Researcher: The target is the protein component of ribonuclease P from Eubacteriales: MAKTFSLKKANRLRKNRDFQIVYHRGRSQGSPLMALIARKSRYGYRVGFTCGKKVGNSVTRNRARRLMKENFRLMQGRIVGNWDMVFVGRAPIRDADFKAVGQSMEKLLLKAGIFK

The starting nanobody, numbered sequentially along its chain, is: QVQLQESGGGSVQPGGSLTLSCAASGYTDSLDWMGWFRQAPGKENEGVAAIRTRSGSTTYADSVKGRFTISRDNAKDTVYLRMNSLKPEDTAIYYCASNDDDPEPLWYAFYWGQGTQVTVSS

This is the structural model for those sequences.
């Protein structure tokens, strides 16, 4: 049970090139707090988190990334299929709490067909 | 908040031309760029062309450079994609797309049209 809540290194997008591939080849879904860009992958899933320029300074962007990362960590057991994903925080995320970020993230994953 | 509506799709022979248009409505003054993505059967989504709403600068995928031209109406809420020298490989659903989050054009989009089919075949 503890391992179902960790977000392991193997499930993270790490290289700038991997983010660029998702940006250019993926399909995006948008919401007020964030966007999801997702692309089919060969094996398993990987996720990355970033923020748009309008979110704020580095402290604000780091908080937003942490909120997205922590919400995804708790939901990752619901993923169906093999996906590379990037979540992009939008400016309104700076005022959102953990629950609001999670609700937005869940709706995007359902809409993208990643959650069933 | 922002709605995008494509038109102009259809069937054409190889070497032919089509012009797609996309009308934006709603809260459009915050849009940073407008452009086009396409998805062919069995293939991944692909950015095609974009134009920045403020500067008018354009971006093209390598596969369409020299053949496609994106432009924007002076009234500013409509963009056009003039597609010349069409090939069977250009067959796809073409989606108008836009963003108000100031990313590089064609990285990702928040607003999407319903898509218009372009078919290039003999």
């Amino acid at each position: 049970m503890a391992k179902t809540f960790s977000l392991k290194k193997a499930n993270r997008l790490r290289k700038n090139r991997d983010f660029q591939i998702v940006y250019h080849r993926g399909r995006s879904q948008g919401s007020p707090l964030m966007a999801l860009i997702a692309r089919k992958s060969r094996y398993g899933y990987r996720v990355g988190f970033t923020c748009g320029k309008k979110v704020g300074n580095s402290v604000t962007r780091n908080r937003a990334r942490r909120l997205m990362k922590e919400n995804f960590r708790l939901m990752q057991g619901r993923i169906v299929g093999n996906w590379d994903m990037v979540f992009v925080g939008r400016a309104p995320i700076r005022d959102a709490d953990f629950k609001a970020v999670g609700q937005s993230m869940e709706k995007l994953l359902l809409k993208a067909g990643i959650f069933k | 908040q922002v709605q995008l509506q494509e038109s102009g799709g259809g069937s054409v022979q190889p070497g032919g031309s089509l012009t797609l248009s996309c009308a934006a409505s709603g809260y459009t003054d915050s849009l940073d760029w407008m452009g086009w993505f396409r998805q062919a059967p069995g293939k991944e989504n692909e950015g095609v062309a974009a134009i920045r709403t403020r500067s008018g600068s354009t971006t093209y995928a390598d596969s369409v450079k020299g053949r496609f031209t994106i432009s924007r109406d002076n009234a500013k809420d409509t963009v056009y994609l003039r597609m010349n020298s069409l090939k069977p490989e250009d067959t796809a659903i073409y989606y108008c797309a836009s963003n108000d989050d100031d990313p590089e054009p064609l990285w990702y989009a928040f607003y999407w049209g319903q898509g218009t089919q372009v078919t290039v075949s003999s």

What is the site like?

Modeller: It spans target strands carrying A35, I37 and V88, helical residues including Q20, Y23 and K53, and loop residues such as R90. All structures and binding effects here come from computed models, not measurements. The starting binder has no reliable pose.

Researcher: Take W107Q, in the binder's CDR3 loop, where W107 has no contacts we can assign. Estimate whether it improves, impairs or maintains binding.

Modeller: It likely impairs binding, so we keep the starting sequence. The mutant has no reliable pose either, leaving no contacts to explain the decline.

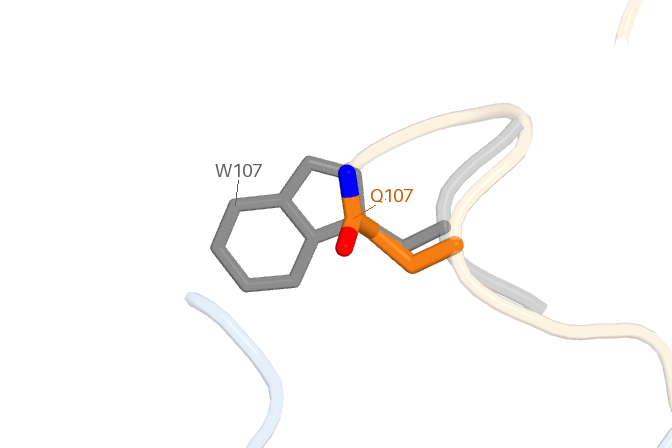
W107Q, with the old side chain gray and the new orange; target residues, blue in the close-ups, are too distant to appear. Here and below, any dashes link polar atoms that lie close in one sampled model; the discussion ignores those that don't recur across predictions.

Researcher: Binder D101, also in CDR3, has no known partner. How does D101N alter recognition of the target?

Modeller: Predicted recognition is about the same, and the edit is dropped. With the pose still uncertain, this says little about whether the charge matters.

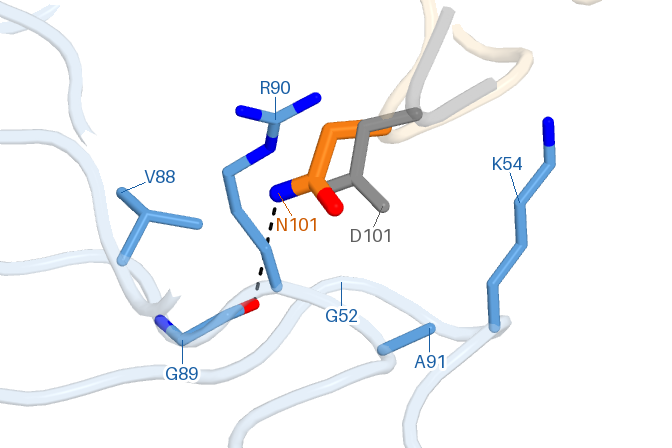
D101N beside target K54, V88 and R90.

Researcher: CDR3's P103 has no assignable contacts either. Should I prioritize P103I?

Modeller: Yes, predicted binding rises, and this becomes the working design. A pose emerges in which I103 grazes target G52 and V88. Replacing proline may free the backbone while adding a little hydrophobic contact.

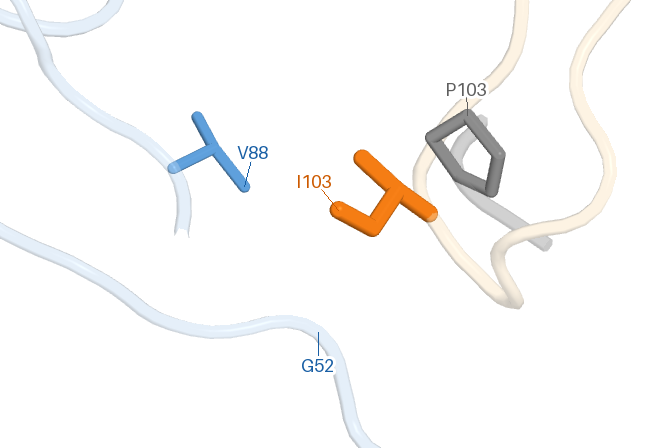
P103I near target G52 and V88.

Researcher: In that pose, CDR3's Y108 rests against target I37 and V88. Should I expect Y108D to boost binding?

Modeller: No, expect a steep decline, so Y108 stays. The model no longer settles on a pose. Aspartate is short and charged, probably a poor cover for these hydrophobic side chains.

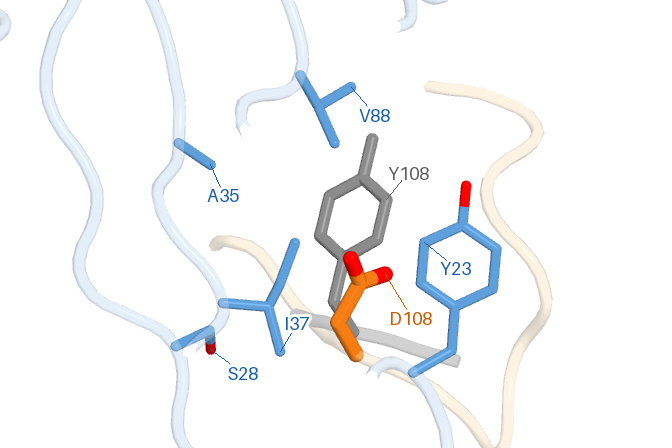
Y108D with target Y23, A35, I37 and V88.

Researcher: Is binding impaired by Y108R, which puts a longer side chain at the same I37 and V88 contact?

Modeller: Yes, severely in the prediction, and we again keep tyrosine. This pose is also unreliable. Both charges fare badly, suggesting that the patch wants an uncharged, hydrophobic partner.

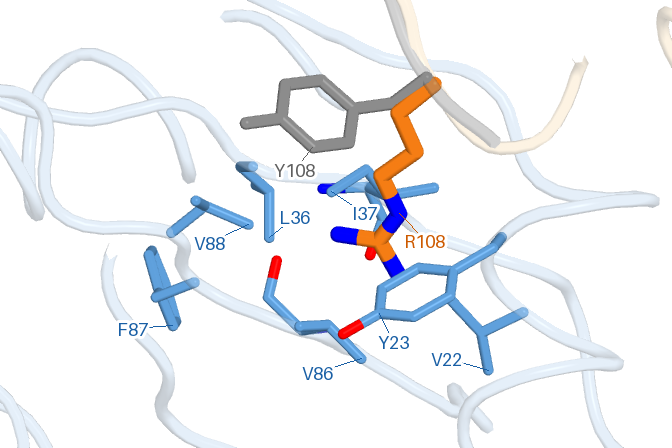
Y108R with target Y23, I37 and V88.

Researcher: Binder I103 lightly touches target G52 and V88, while P105 has no consistent contact. Is the effect of I103Y+P105H on affinity positive, negative or null?

Modeller: Strongly positive, as predicted, and both edits enter the working design. H105 hydrogen-bonds to target Q20 and lies against Y23, whereas Y103 finds no steady partner. Binder framework residues N45, E46 and G47 engage target G26, R25 and H24, respectively, though binder W107 leaves Q20. Histidine's polar ring plausibly suits this helix, but the pair alone cannot assign credit.

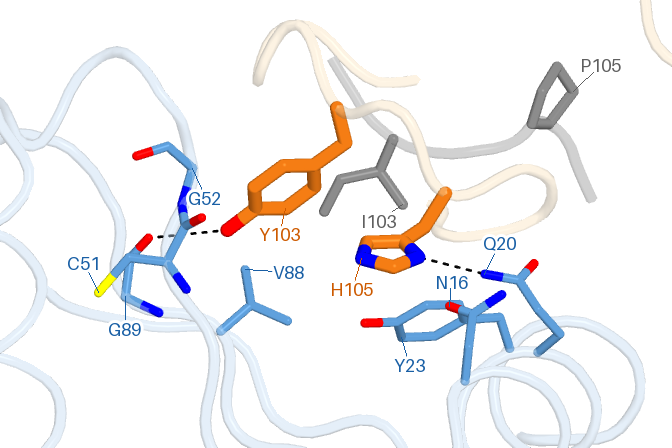
I103Y+P105H with target Q20, Y23, G52 and V88.

Researcher: In CDR3, E104 skims target K53, and F110 sits against G30, A35 and R90. Estimate the effect of E104Y+F110W.

Modeller: It likely impairs binding, so neither edit is kept. Y104 has no consistent contact, and W110 touches what phenylalanine did. Losing an acid near K53 or adding bulk at 110 could be responsible.

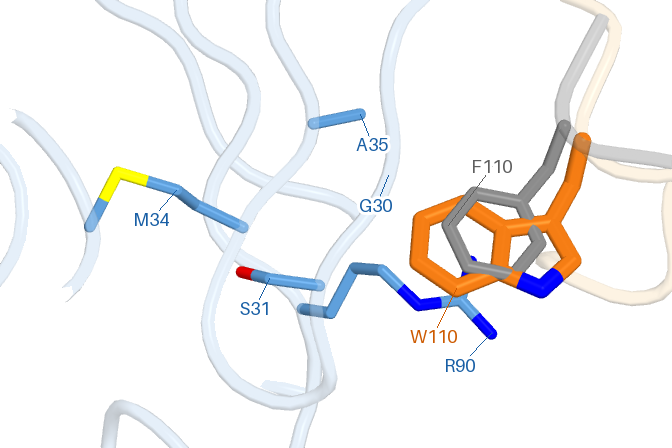
The F110W edit of E104Y+F110W, with target G30, A35 and R90.

Researcher: Binder D101 now forms a salt bridge with target R90, and H105 contacts Q20 and Y23. How does D101E+H105P alter recognition?

Modeller: Predicted recognition worsens sharply, and the working design stands. The pose becomes uncertain. Proline cannot make histidine's hydrogen bond, and the longer glutamate may fit R90 poorly, but their effects are not separated.

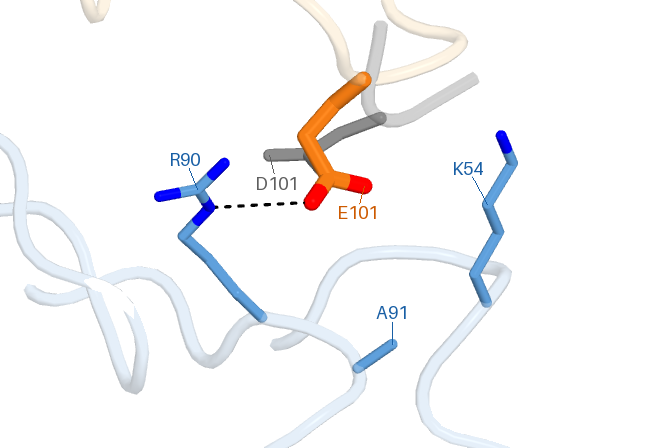
The D101E edit of D101E+H105P, with target K54, R90 and A91.

Researcher: CDR3's L106 only brushes target Q20 and Y23. Should I prioritize L106W?

Modeller: There is no particular reason to, as predicted binding hardly changes. We keep leucine. Tryptophan brushes the same residues, so its extra surface probably goes unused.

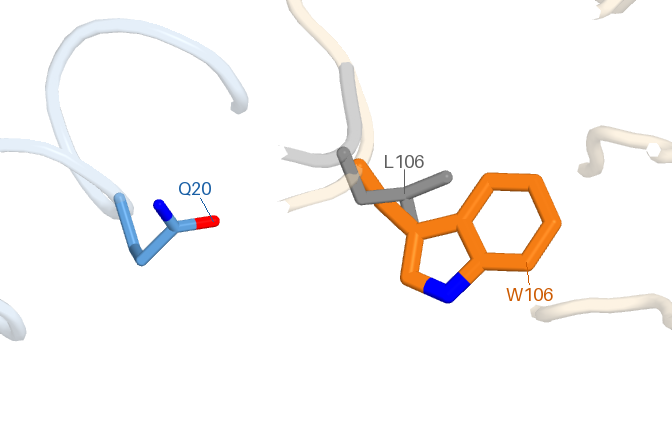
L106W near target Q20.

Researcher: Binder F110 lies against target G30, A35 and R90. Should I expect F110E to boost binding?

Modeller: No, expect a large decline, so the edit is discarded. E110 forms a salt bridge with R90 but gives up the ring's packing. Binder D100 switches its salt bridge from R90 to K54, and binder A109 loses its backbone hydrogen bond to target S28. The new charge pair apparently cannot make up for the ring, even on this basic target.

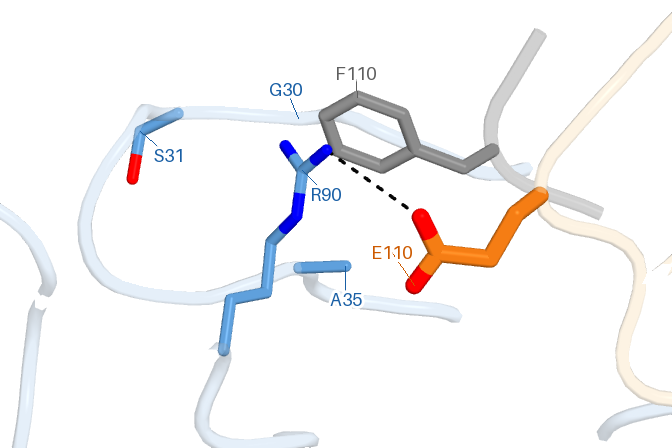
F110E with target G30, S31, A35 and R90.

Researcher: Binder L106 grazes target Q20 and Y23, while Y108 covers Y23, A35, I37 and V88. Is binding impaired by L106Y+Y108F?

Modeller: Yes, it is predicted to be much weaker, and neither edit is kept. Y106 has no steady contact, F108 retains all of tyrosine's partners, and binder D101 gains contact with target K54. These contacts do not explain the drop. Since position 106 tolerates tryptophan, Y108's missing hydroxyl is a suspect, but that edit is not tested alone.

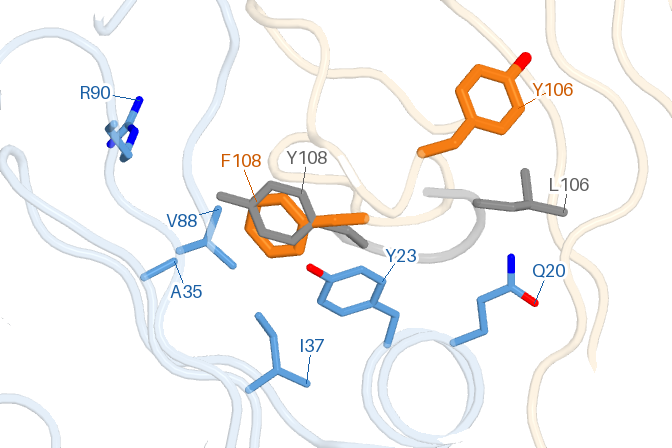
L106Y+Y108F with target Q20, Y23, A35, I37 and V88.

Researcher: Back to binder F110, against target G30, A35 and R90. Is the effect of F110Y on affinity positive, negative or null?

Modeller: Positive in the model, and it joins the working design. Y110 keeps that packing, extends it to target S31 and hydrogen-bonds to the S31 backbone. Binder Y103 also gains a hydrogen bond to target T50. The likely advantage is a hydroxyl that reaches a polar partner without sacrificing the ring.

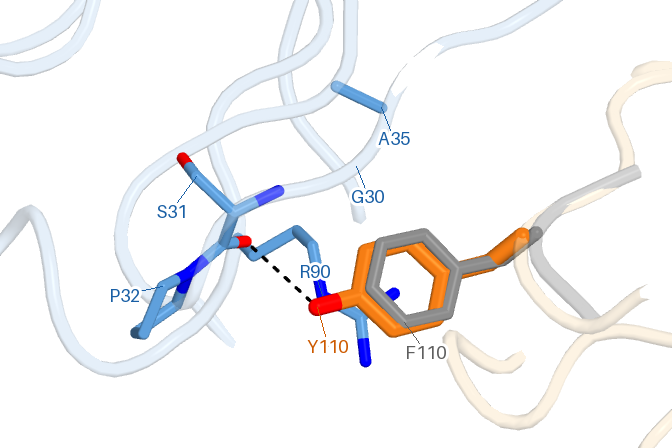
F110Y with target G30, S31, P32, A35 and R90.

Researcher: Y110 has those contacts, and its CDR3 neighbour Y111 just reaches target R90. What is your estimate for Y110W+Y111W?

Modeller: It likely impairs binding greatly, so both tyrosines stay. W110 still meets G30, A35 and R90 but loses the packing and hydrogen bond at S31, while W111 makes no consistent contact. Losing S31 may contribute, though either edit could carry the cost.

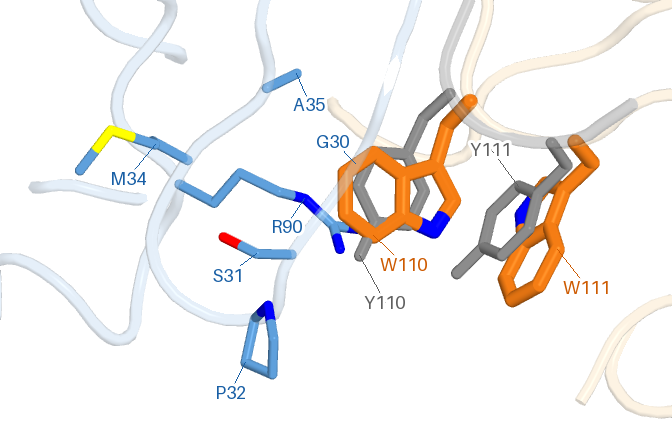
Y110W+Y111W with target G30, S31, A35 and R90.

Researcher: Binder Y103 hydrogen-bonds to target T50 and rests on C51 and G52. How does Y103I alter recognition?

Modeller: Predicted recognition improves, so isoleucine returns to the working design. I103 packs against G52 and V88. Binder D101 and D102 gain backbone hydrogen bonds with target K53, and D101 settles against R90, although framework W112 loses its hydrogen bond to target S28. The smaller side chain may let the loop sit closer. This also points to H105 as the source of the earlier gain from I103Y+P105H.

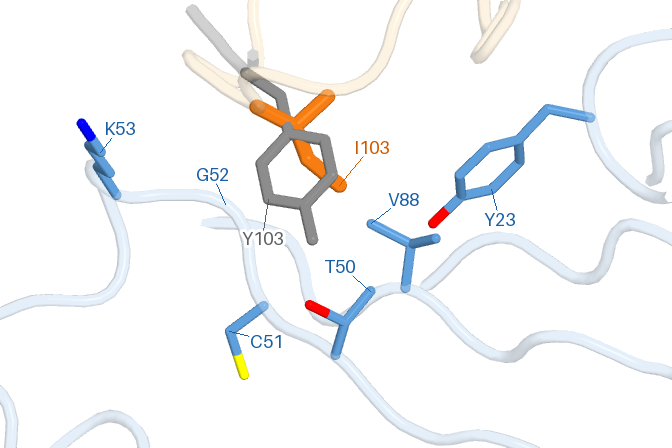
Y103I with target T50, C51, G52, K53 and V88.

Researcher: Binder W107 now lies against target Y23 and H24. Should I prioritize W107H?

Modeller: No, predicted binding falls steeply, and tryptophan stays. H107 only grazes Y23. Some contacts appear elsewhere, but binder E46 loses its salt bridge to target R25, G47 a hydrogen bond to H24, and D101 its backbone bond to K53. The broad indole probably helps seat both loop and framework, which would also fit the decline with glutamine.

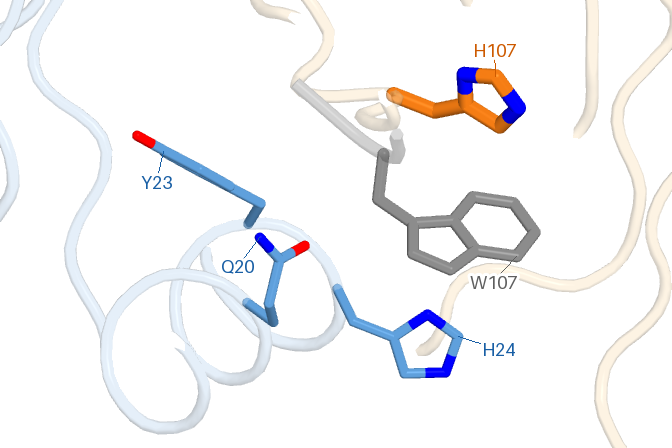
W107H with target Q20, Y23 and H24.

Researcher: CDR3's D102 shares a backbone hydrogen bond with target K53 and packs against K53 and K54. Should I expect D102N to boost binding?

Modeller: No, expect little change, so we keep aspartate. N102 makes the same contacts, which seem to depend on backbone and shape more than charge.

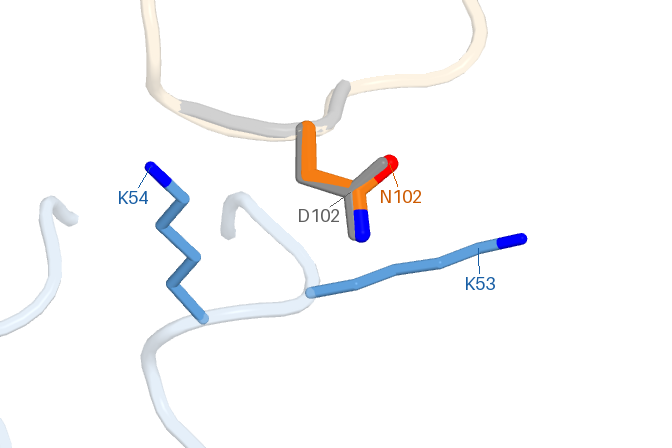
D102N with target K53 and K54.

Researcher: Which design is best overall?

Modeller: The one carrying P103I+P105H+F110Y, with a confidently modelled interface and far better predicted binding than the start: QVQLQESGGGSVQPGGSLTLSCAASGYTDSLDWMGWFRQAPGKENEGVAAIRTRSGSTTYADSVKGRFTISRDNAKDTVYLRMNSLKPEDTAIYYCASNDDDIEHLWYAYYWGQGTQVTVSS

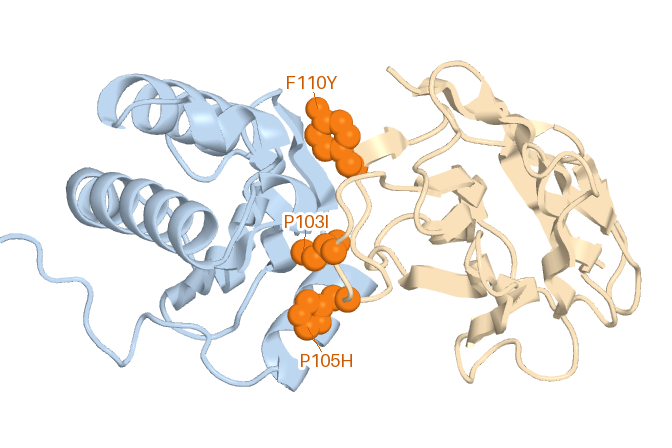
The final complex, with the target pale blue, the binder pale orange and the changed side chains as orange spheres.

Researcher: What does this target want from a binder?

Modeller: The predictions favor a CDR3 that covers its hydrophobic patch and makes polar contacts around it. Binder Y108 covers target Y23, A35, I37 and V88, with compact, hydrophobic I103 against G52 and V88. Position 107 suits a large aromatic against Y23 and H24, and 105 a polar ring that hydrogen-bonds to N16 and Q20. At 110, tyrosine supplies both packing and a hydroxyl for the S31 backbone.

Around these, binder D100 and D101 pair with target R90, and E104 with K53, while framework E44 and E46 pair with R39 and R25. These acids are mostly untested individually. Positions 102 and 106 each tolerate the one edit tried alone.

The predictions argue against charge at 108, glutamate at 110 and smaller polar residues at 107. Tryptophan at 110, phenylalanine at 108 and a return to proline at 105 also look risky, though each appears only in paired edits.